Target, an OmpR/PhoB-type domain-containing protein from Yersiniaceae: MENRLFGFLLDEGIQLDIANKRIMRYQAETPESAMYLRIVTLSDIQLRLLLLLLTNKPGDVILKNDIMMNMLSEDGKELLSSNQKLWYLMKVLRKKLSSIGMEEGFISNAYGVGYFVNAHNVSPIFI

Starting antibody Fv: VH: EVKLQESGPGLVAPSQSLSITCTVSGFSSNVNLVNWVRQPPGKGLEWLGMIVNDRSRLYNSALKSRLSISKDNSKSQVFLKMNSLQTDDTARYYCARPNIDGKFVIDAYWGQGTSVTVSS VL: DIELTQSPASLAVSLGQRATISCRASKSLFDEEYNYMFWYQQKPGQPPKLLIYLGSNLYSGVPDRFWGSGSGTDFTLNIHPVEEEDAATYYCQHTLEYQTTFGAGTKLEIK

Co-folded model of the target and the binder:
């Protein structure tokens, strides 16, 4: 039986579920209420960006050009639109992470030259 | 209590090579995002380069042919090498390392610098 | 490469008055959401100290009599009221295009 990467356990008890393209977290409204699962769905390209960031060495910066070459090397894309596209994709991804309770600094910006995951927990989950 | 300590040769003859060590203490064993900056006497700051990660370095484009930056994570040290020194390379050489404020990396920690004089 | 032009090269300001230091970039420092402009203070015999990051954000521990303003190509550092300990040289810096460049510096003296 081969081990398959299910996803990642992240900060704040947030989990990435790769197959279903979602981030999720168990939460309770009050101490005595039942736990419920919060789910935020990611698009294909948002998931690819998040996976690229999570599979990079923790704390290591990925330069913007390296992100774009690994992510947006699909046919026919102009280099000029790549920087704007990366910025927008990063903005939306950060907003989704924040909406489920992720700390703002989870994806950090290094001087405008690149990004890195600045996290206490990034643990792969295999099934 | 992050501390940076630059150490270098002090006096170097023209045409020789400069080697300076930045030792980082009180922080992570990872010395990524360390910058090198120099300041000639009575003049302004000049960025030399940055060690970005294990593989990537950025260099001042005007000086790139003479510069090499490397590191030893196990010793928390970053190394600056500069070849073909001339008298106008006389300067105080600093290293700087990041802090994180929110989601941004900033150059919050600077060493005191080490003085290097290039003279025959 | 992006060039930074600081002005004036030096200025003298009376205690309690306002000092304004300009930094102009040869190309916009606005990259989608942020202005990649930084301000440093350096006193004689000391390393530089960060004052302002990303154009207008005050670094922790810096007095709020310092503030940065501007966008794109034109930026200012303001000090009001000026105090004796503000006598120093001030540098702007950008970090775009995989290069970091400092301005030439502005020396602030107290009259």

Heavy- and light-chain residues are prefixed H: and L:, target residues have no prefix, and numbering is sequential along each chain. All structures and effects on binding were computed rather than measured.

In the starting model, CDR-H3 formed backbone hydrogen bonds with the strand residue Asn109 and lay against Ala110, Tyr111 and Phe116. CDR-H1 and CDR-H2 met the loop carrying Lys57, Asp60 and Val61. The light chain touched Tyr111, Gly112 and Val113 and reached the helical residues Gln84 and Trp87.

## Candidate 1

The H:Val105→Tyr variant's predicted affinity decreased relative to the starting design. In CDR-H3, the valine had paired its backbone with that of Asn109 and nestled against Ala110, Tyr111 and Phe116. The variant could not be placed reliably, so the cause was uncertain, although a site fitting valine may lack room for an aromatic ring.

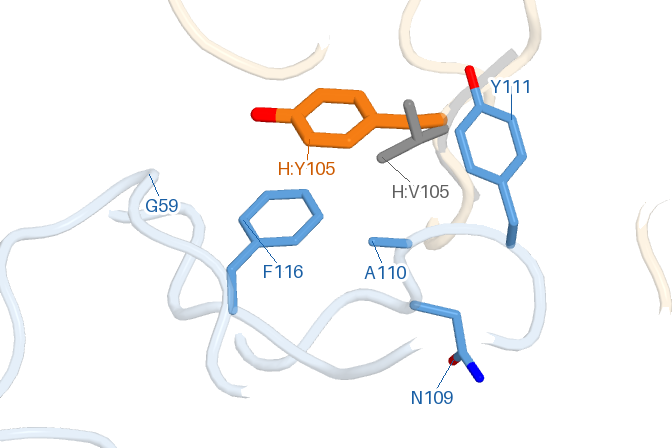
H:Val105→Tyr near Asn109, Tyr111 and Phe116, with the old side chain in gray, the new in orange and target residues in blue. In every panel, a dashed line is a polar contact in that particular model; the text goes by what most predictions agree on, which may be fewer bonds.

## Candidate 2

Modelled binding after H:Lys103→Arg and L:Leu96→Val was stronger, and this candidate became the current lead. The CDR-H3 lysine had bonded to Asn109 through its backbone while lying near the like-charged Arg94. Arginine formed a salt bridge with Glu104, plausibly offsetting that repulsion, and H:Asn32 gained a hydrogen bond to the Gly59 backbone, although H:Val105 lost its packing against Asn109. Neither residue at L:96 in CDR-L3 contacted the target consistently, but the two effects were not separated.

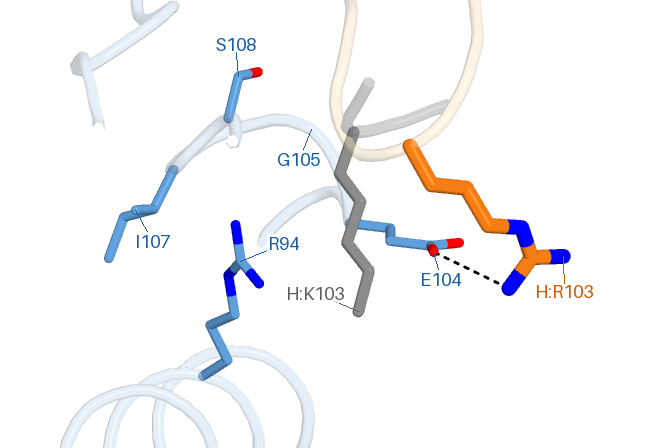
H:Lys103→Arg with Arg94, Glu104 and Ile107.

## Candidate 3

The affinity prediction for H:Leu33→Asn with L:Glu33→Leu was a large decline from the current lead. The CDR-H1 leucine had rested on Val61 and Ala110, and the CDR-L1 glutamate had hydrogen-bonded to Trp87. No reliable binding mode emerged for the variant. Placing an amide on a nonpolar patch, removing the tryptophan's hydrogen-bond partner, or both could have been responsible.

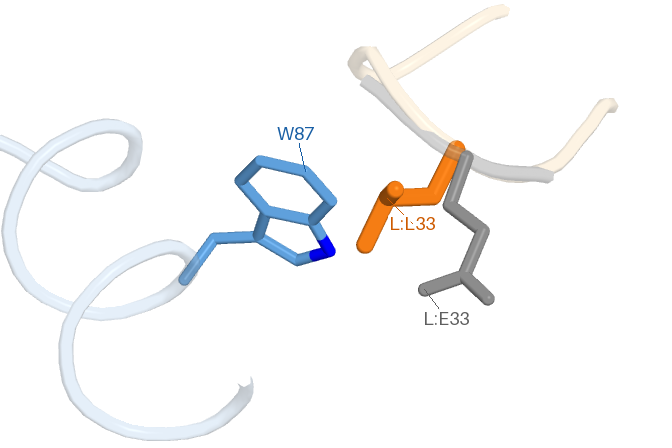
L:Glu33→Leu beside Trp87, with the variant superimposed on the earlier design's pose.

## Candidate 4

Binding was evaluated for H:Ser56→Asp, which was predicted to help and was carried forward. Both serine and aspartate at this CDR-H2 position lay against Leu63, and aspartate also brought a negative charge near Asp66. That would ordinarily be unfavorable, so the contacts did not explain the gain.

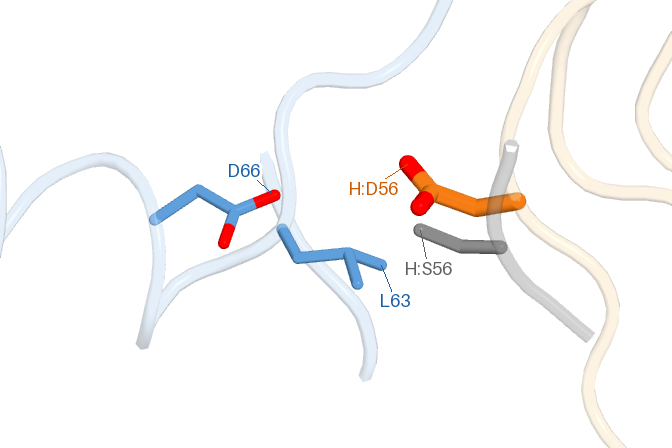
H:Ser56→Asp with Leu63 and Asp66.

## Candidate 5

The L:Leu54→Phe variant's computed affinity for the target decreased. The CDR-L2 leucine had leaned on Tyr111, whereas phenylalanine kept no consistent contact. Hydrophobicity alone was apparently insufficient, perhaps because a rigid ring could not fit as the branched side chain had.

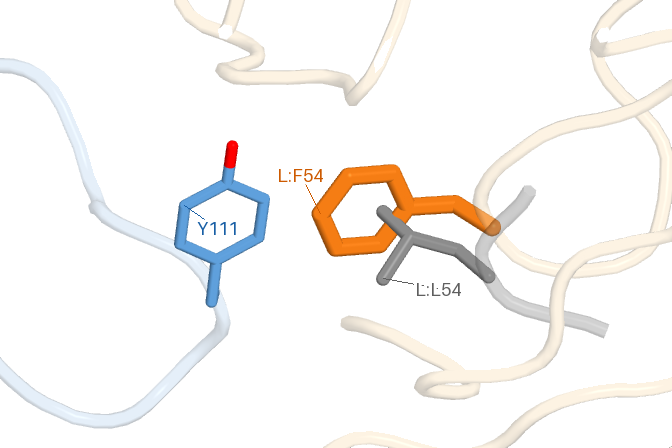
L:Leu54→Phe with Tyr111.

## Candidate 6

Predicted binding after H:Asp101→Ala was weaker. This CDR-H3 aspartate had hydrogen-bonded to Asn118, which a methyl side chain cannot do. The H:Asp54–Lys57 salt bridge, the H:Leu58–Val113 contact and the L:Glu33–Trp87 hydrogen bond also disappeared, suggesting a shift across the interface.

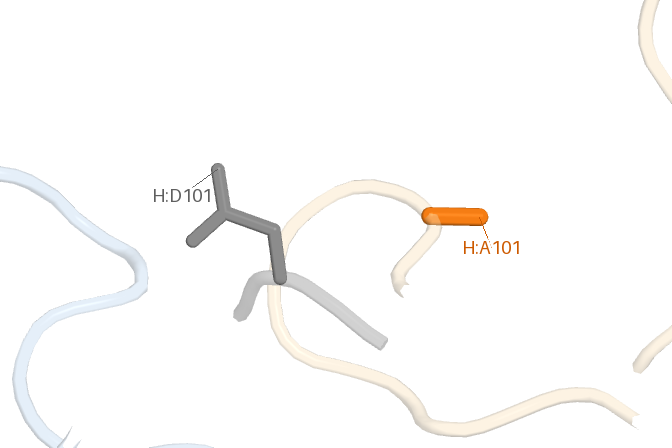
H:Asp101→Ala, with the earlier binder superimposed on the new pose and no target residue near enough to draw.

## Candidate 7

For H:Asp101→Glu with L:Tyr98→Asp, expected affinity declined from that of the current lead. Glutamate preserved the charge at H:101 but not the bond to Asn118. In CDR-L3, the tyrosine had covered Asn65 and Val113 and hydrogen-bonded to the Asn65 backbone, whereas the shorter aspartate only grazed Val113. A new H:Asn35–Tyr111 hydrogen bond apparently did not compensate.

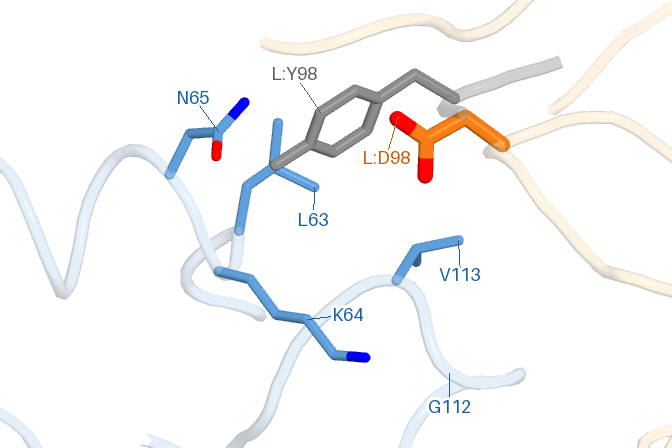
L:Tyr98→Asp with Lys64, Asn65 and Val113.

## Candidate 8

Binding was evaluated for H:Arg103→Leu with H:Phe104→Trp, a pair predicted to hurt it. In the current lead's model, the arginine made a backbone hydrogen bond to Tyr111, which the phenylalanine only brushed. Leucine instead lay against Glu104 and paired its backbone with that of Asn109, while tryptophan rested on Asn109. Leucine's inability to complement the charge of Glu104 may have mattered, as may the loss of the H:Leu58–Val113 contact.

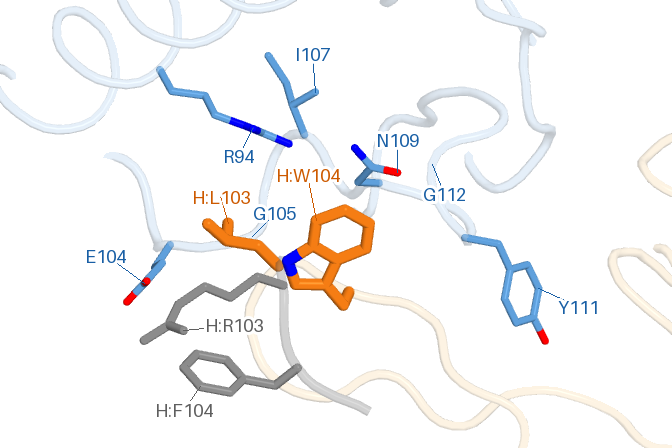
H:Arg103→Leu and H:Phe104→Trp with Arg94, Glu104, Asn109 and Tyr111.

## Candidate 9

With H:Asp101→Asn and H:Gly102→Asp, modelled affinity for the target decreased. The original aspartate had bonded to Asn118, and the glycine backbone to Ser108 and Asn109. Neither replacement maintained a target contact. Glycine permits backbone angles that other residues disfavor, so replacing it may have reshaped CDR-H3, although both substitutions could have contributed.

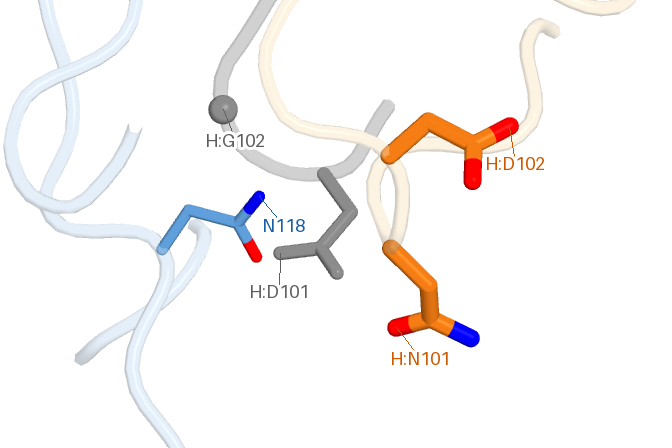
H:Asp101→Asn and H:Gly102→Asp with Asn118, the earlier binder being superimposed on the new pose.

## Candidate 10

Computed binding after L:Leu54→Arg was weaker. Arginine gave up the leucine's contact with Tyr111 without finding another partner, and the L:Glu33–Trp87 hydrogen bond was lost. Together with the phenylalanine result, this suggested that the position suited a moderately sized aliphatic side chain.

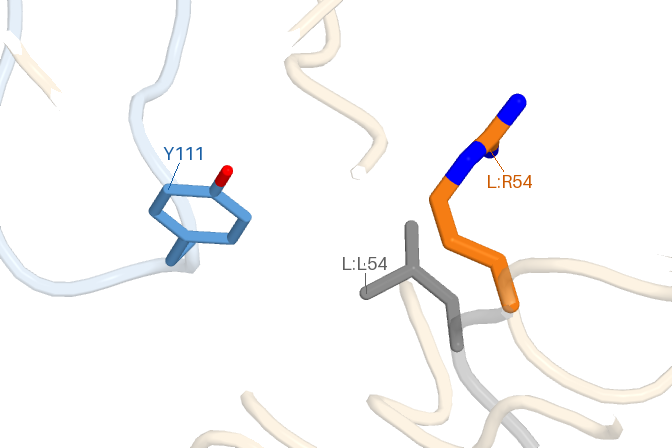
L:Leu54→Arg with Tyr111.

## Candidate 11

The affinity prediction for H:Gly102→Ser was a decline from the current lead. The glycine's backbone hydrogen bonds to Ser108 and Asn109 gave way to glancing contacts with Glu104 and Gly105. Because this substitution stood alone, it supported the inference that even a small side chain here disturbed pairing with the target strand.

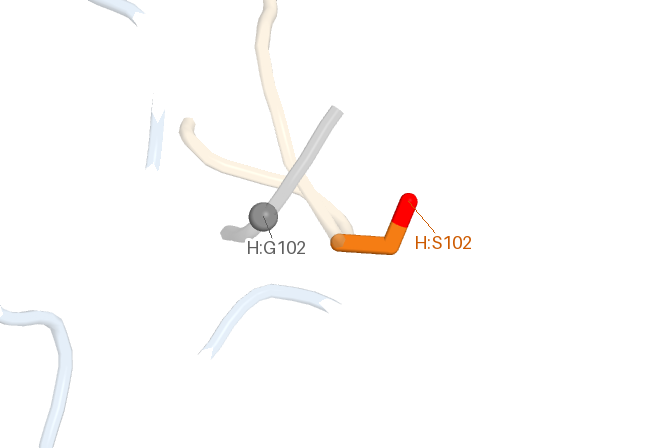
H:Gly102→Ser, with the earlier binder superimposed on the new pose and no target residue within drawing range.

## Candidate 12

Binding was evaluated for H:Asp56→Glu and H:Arg103→Tyr, which together were predicted to impair it. Glutamate, like aspartate, touched Leu63 and lay near Asp66. Tyrosine exchanged the arginine's backbone bond to Tyr111 for one to Asn109 and spread across Arg94, Ile107, Ser108 and Asn109, while H:Leu58 left Val113. As in candidate 8, added packing at H:103 may not have made up for the lost positive charge, but neither candidate isolated that position.

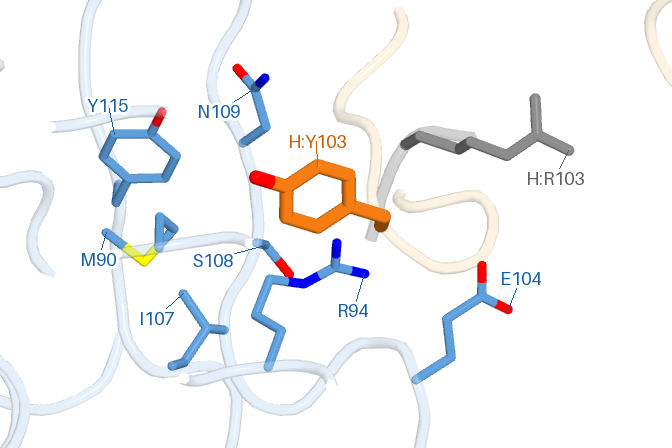
H:Arg103→Tyr with Arg94, Glu104, Ile107, Ser108 and Asn109.

## Candidate 13

The L:Tyr98→Leu variant's predicted affinity for the target decreased. Leucine retained the contact with Val113 but lost both the packing and the hydrogen bond at Asn65. L:Glu32 left Gln84 and formed a salt bridge with Lys64, and the H:Asp54–Lys57 bridge and L:Glu33–Trp87 hydrogen bond were lost. Tyrosine probably suited this position because its ring and hydroxyl engaged both Val113 and Asn65, which neither leucine nor aspartate managed.

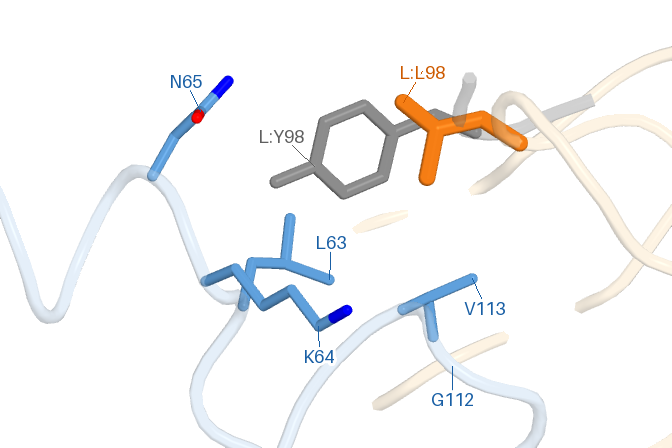
L:Tyr98→Leu with Lys64, Asn65 and Val113.

## Candidate 14

Modelled binding after H:Leu33→Ile and L:Thr100→Phe was stronger, and both substitutions entered the current lead. Isoleucine kept the leucine's contact with Val61 and added Tyr111. In CDR-L3, where threonine had no consistent partner, phenylalanine reached Tyr111 and Val113. CDR-H1 also gained hydrogen bonds from H:Asn30 to Asn118 and from H:Asn32 to the Pro58 backbone, plus an H:Val31–Phe116 contact, while H:Leu58 left Val113. Fuller burial of Tyr111 by both chains was a plausible explanation, although neither substitution was tested alone.

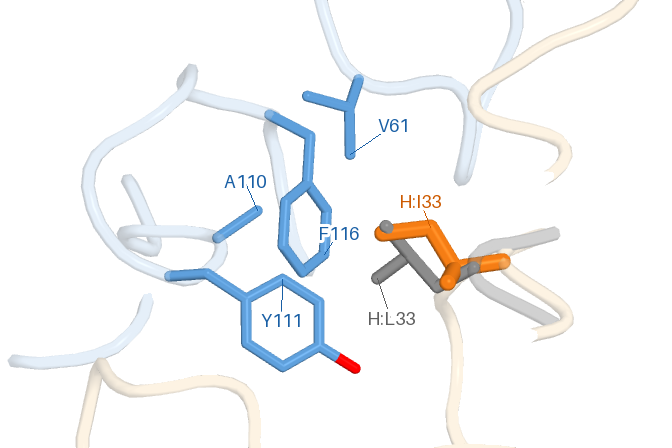
H:Leu33→Ile with Val61, Ala110, Tyr111 and Phe116.

## Candidate 15

For H:Asn53→Ser with L:Glu33→Asp, expected affinity showed no clear departure from the current lead, which was retained. The shorter side chains still touched Asp60 and Trp87, respectively, but lost the hydrogen bonds to the Val61 backbone and Trp87. In CDR-H2, H:Val52 traded contact with Leu63 for a backbone bond to Val61, while L:Glu32 traded Gln84 for a salt bridge with Lys64. These gains and losses may have roughly cancelled.

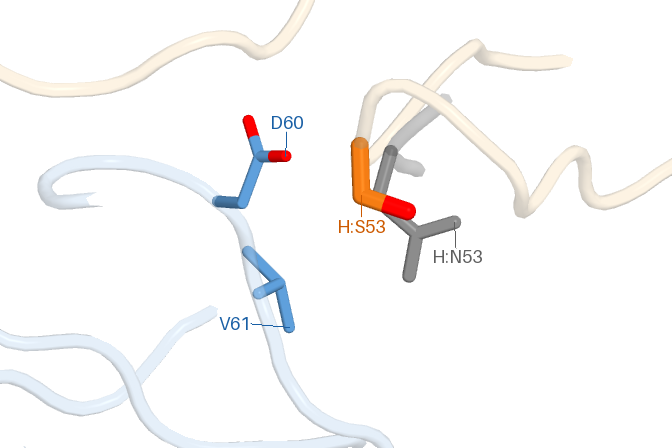
H:Asn53→Ser with Asp60 and Val61.

## Final design and target preferences

Candidate 14 was the best design overall: VH: EVKLQESGPGLVAPSQSLSITCTVSGFSSNVNIVNWVRQPPGKGLEWLGMIVNDRDRLYNSALKSRLSISKDNSKSQVFLKMNSLQTDDTARYYCARPNIDGRFVIDAYWGQGTSVTVSS VL: DIELTQSPASLAVSLGQRATISCRASKSLFDEEYNYMFWYQQKPGQPPKLLIYLGSNLYSGVPDRFWGSGSGTDFTLNIHPVEEEDAATYYCQHTVEYQFTFGAGTKLEIK

It carried H:Leu33→Ile, H:Ser56→Asp, H:Lys103→Arg, L:Leu96→Val and L:Thr100→Phe. Its predicted binding was far stronger than that of the starting design, and its interface was modelled with confidence.

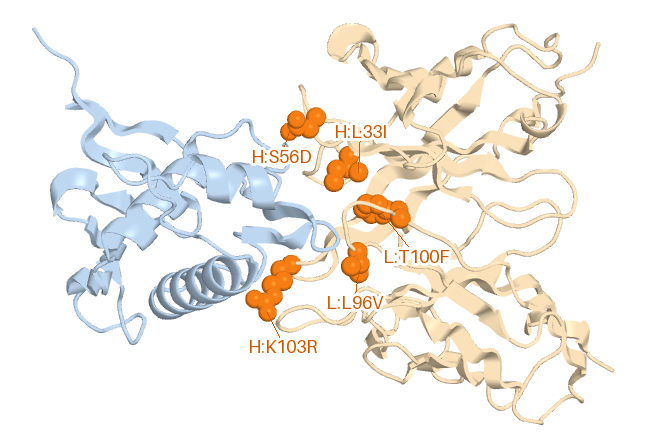
The final complex, with the target in pale blue, the binder in pale orange and side chains differing from the start as orange spheres.

The predictions favored a CDR-H3 that paired its backbone with Asn109, with glycine at H:102, a compact valine at H:105 and aspartate at H:101, although direct contacts from H:101 and H:102 did not persist in the final model. The best designs had arginine at H:103, able to bridge to Glu104, and aspartate at H:56, whose benefit remained unexplained.

Around Val61, Tyr111 and Val113, the predictions favored well-fitted nonpolar side chains: aliphatic at H:33 and L:54, and aromatic at L:100. These were flanked by hydrogen-bonding groups, notably H:Asp107 for Tyr111, L:Tyr98 for Asn65 and L:Glu33 for Trp87. Single substitutions argued against greater bulk at H:105 or L:54, a side chain at H:102, and truncation of H:101 or L:98. Less directly, paired substitutions argued against removing the charge at H:103 or combining a polar H:33 with a nonpolar L:33.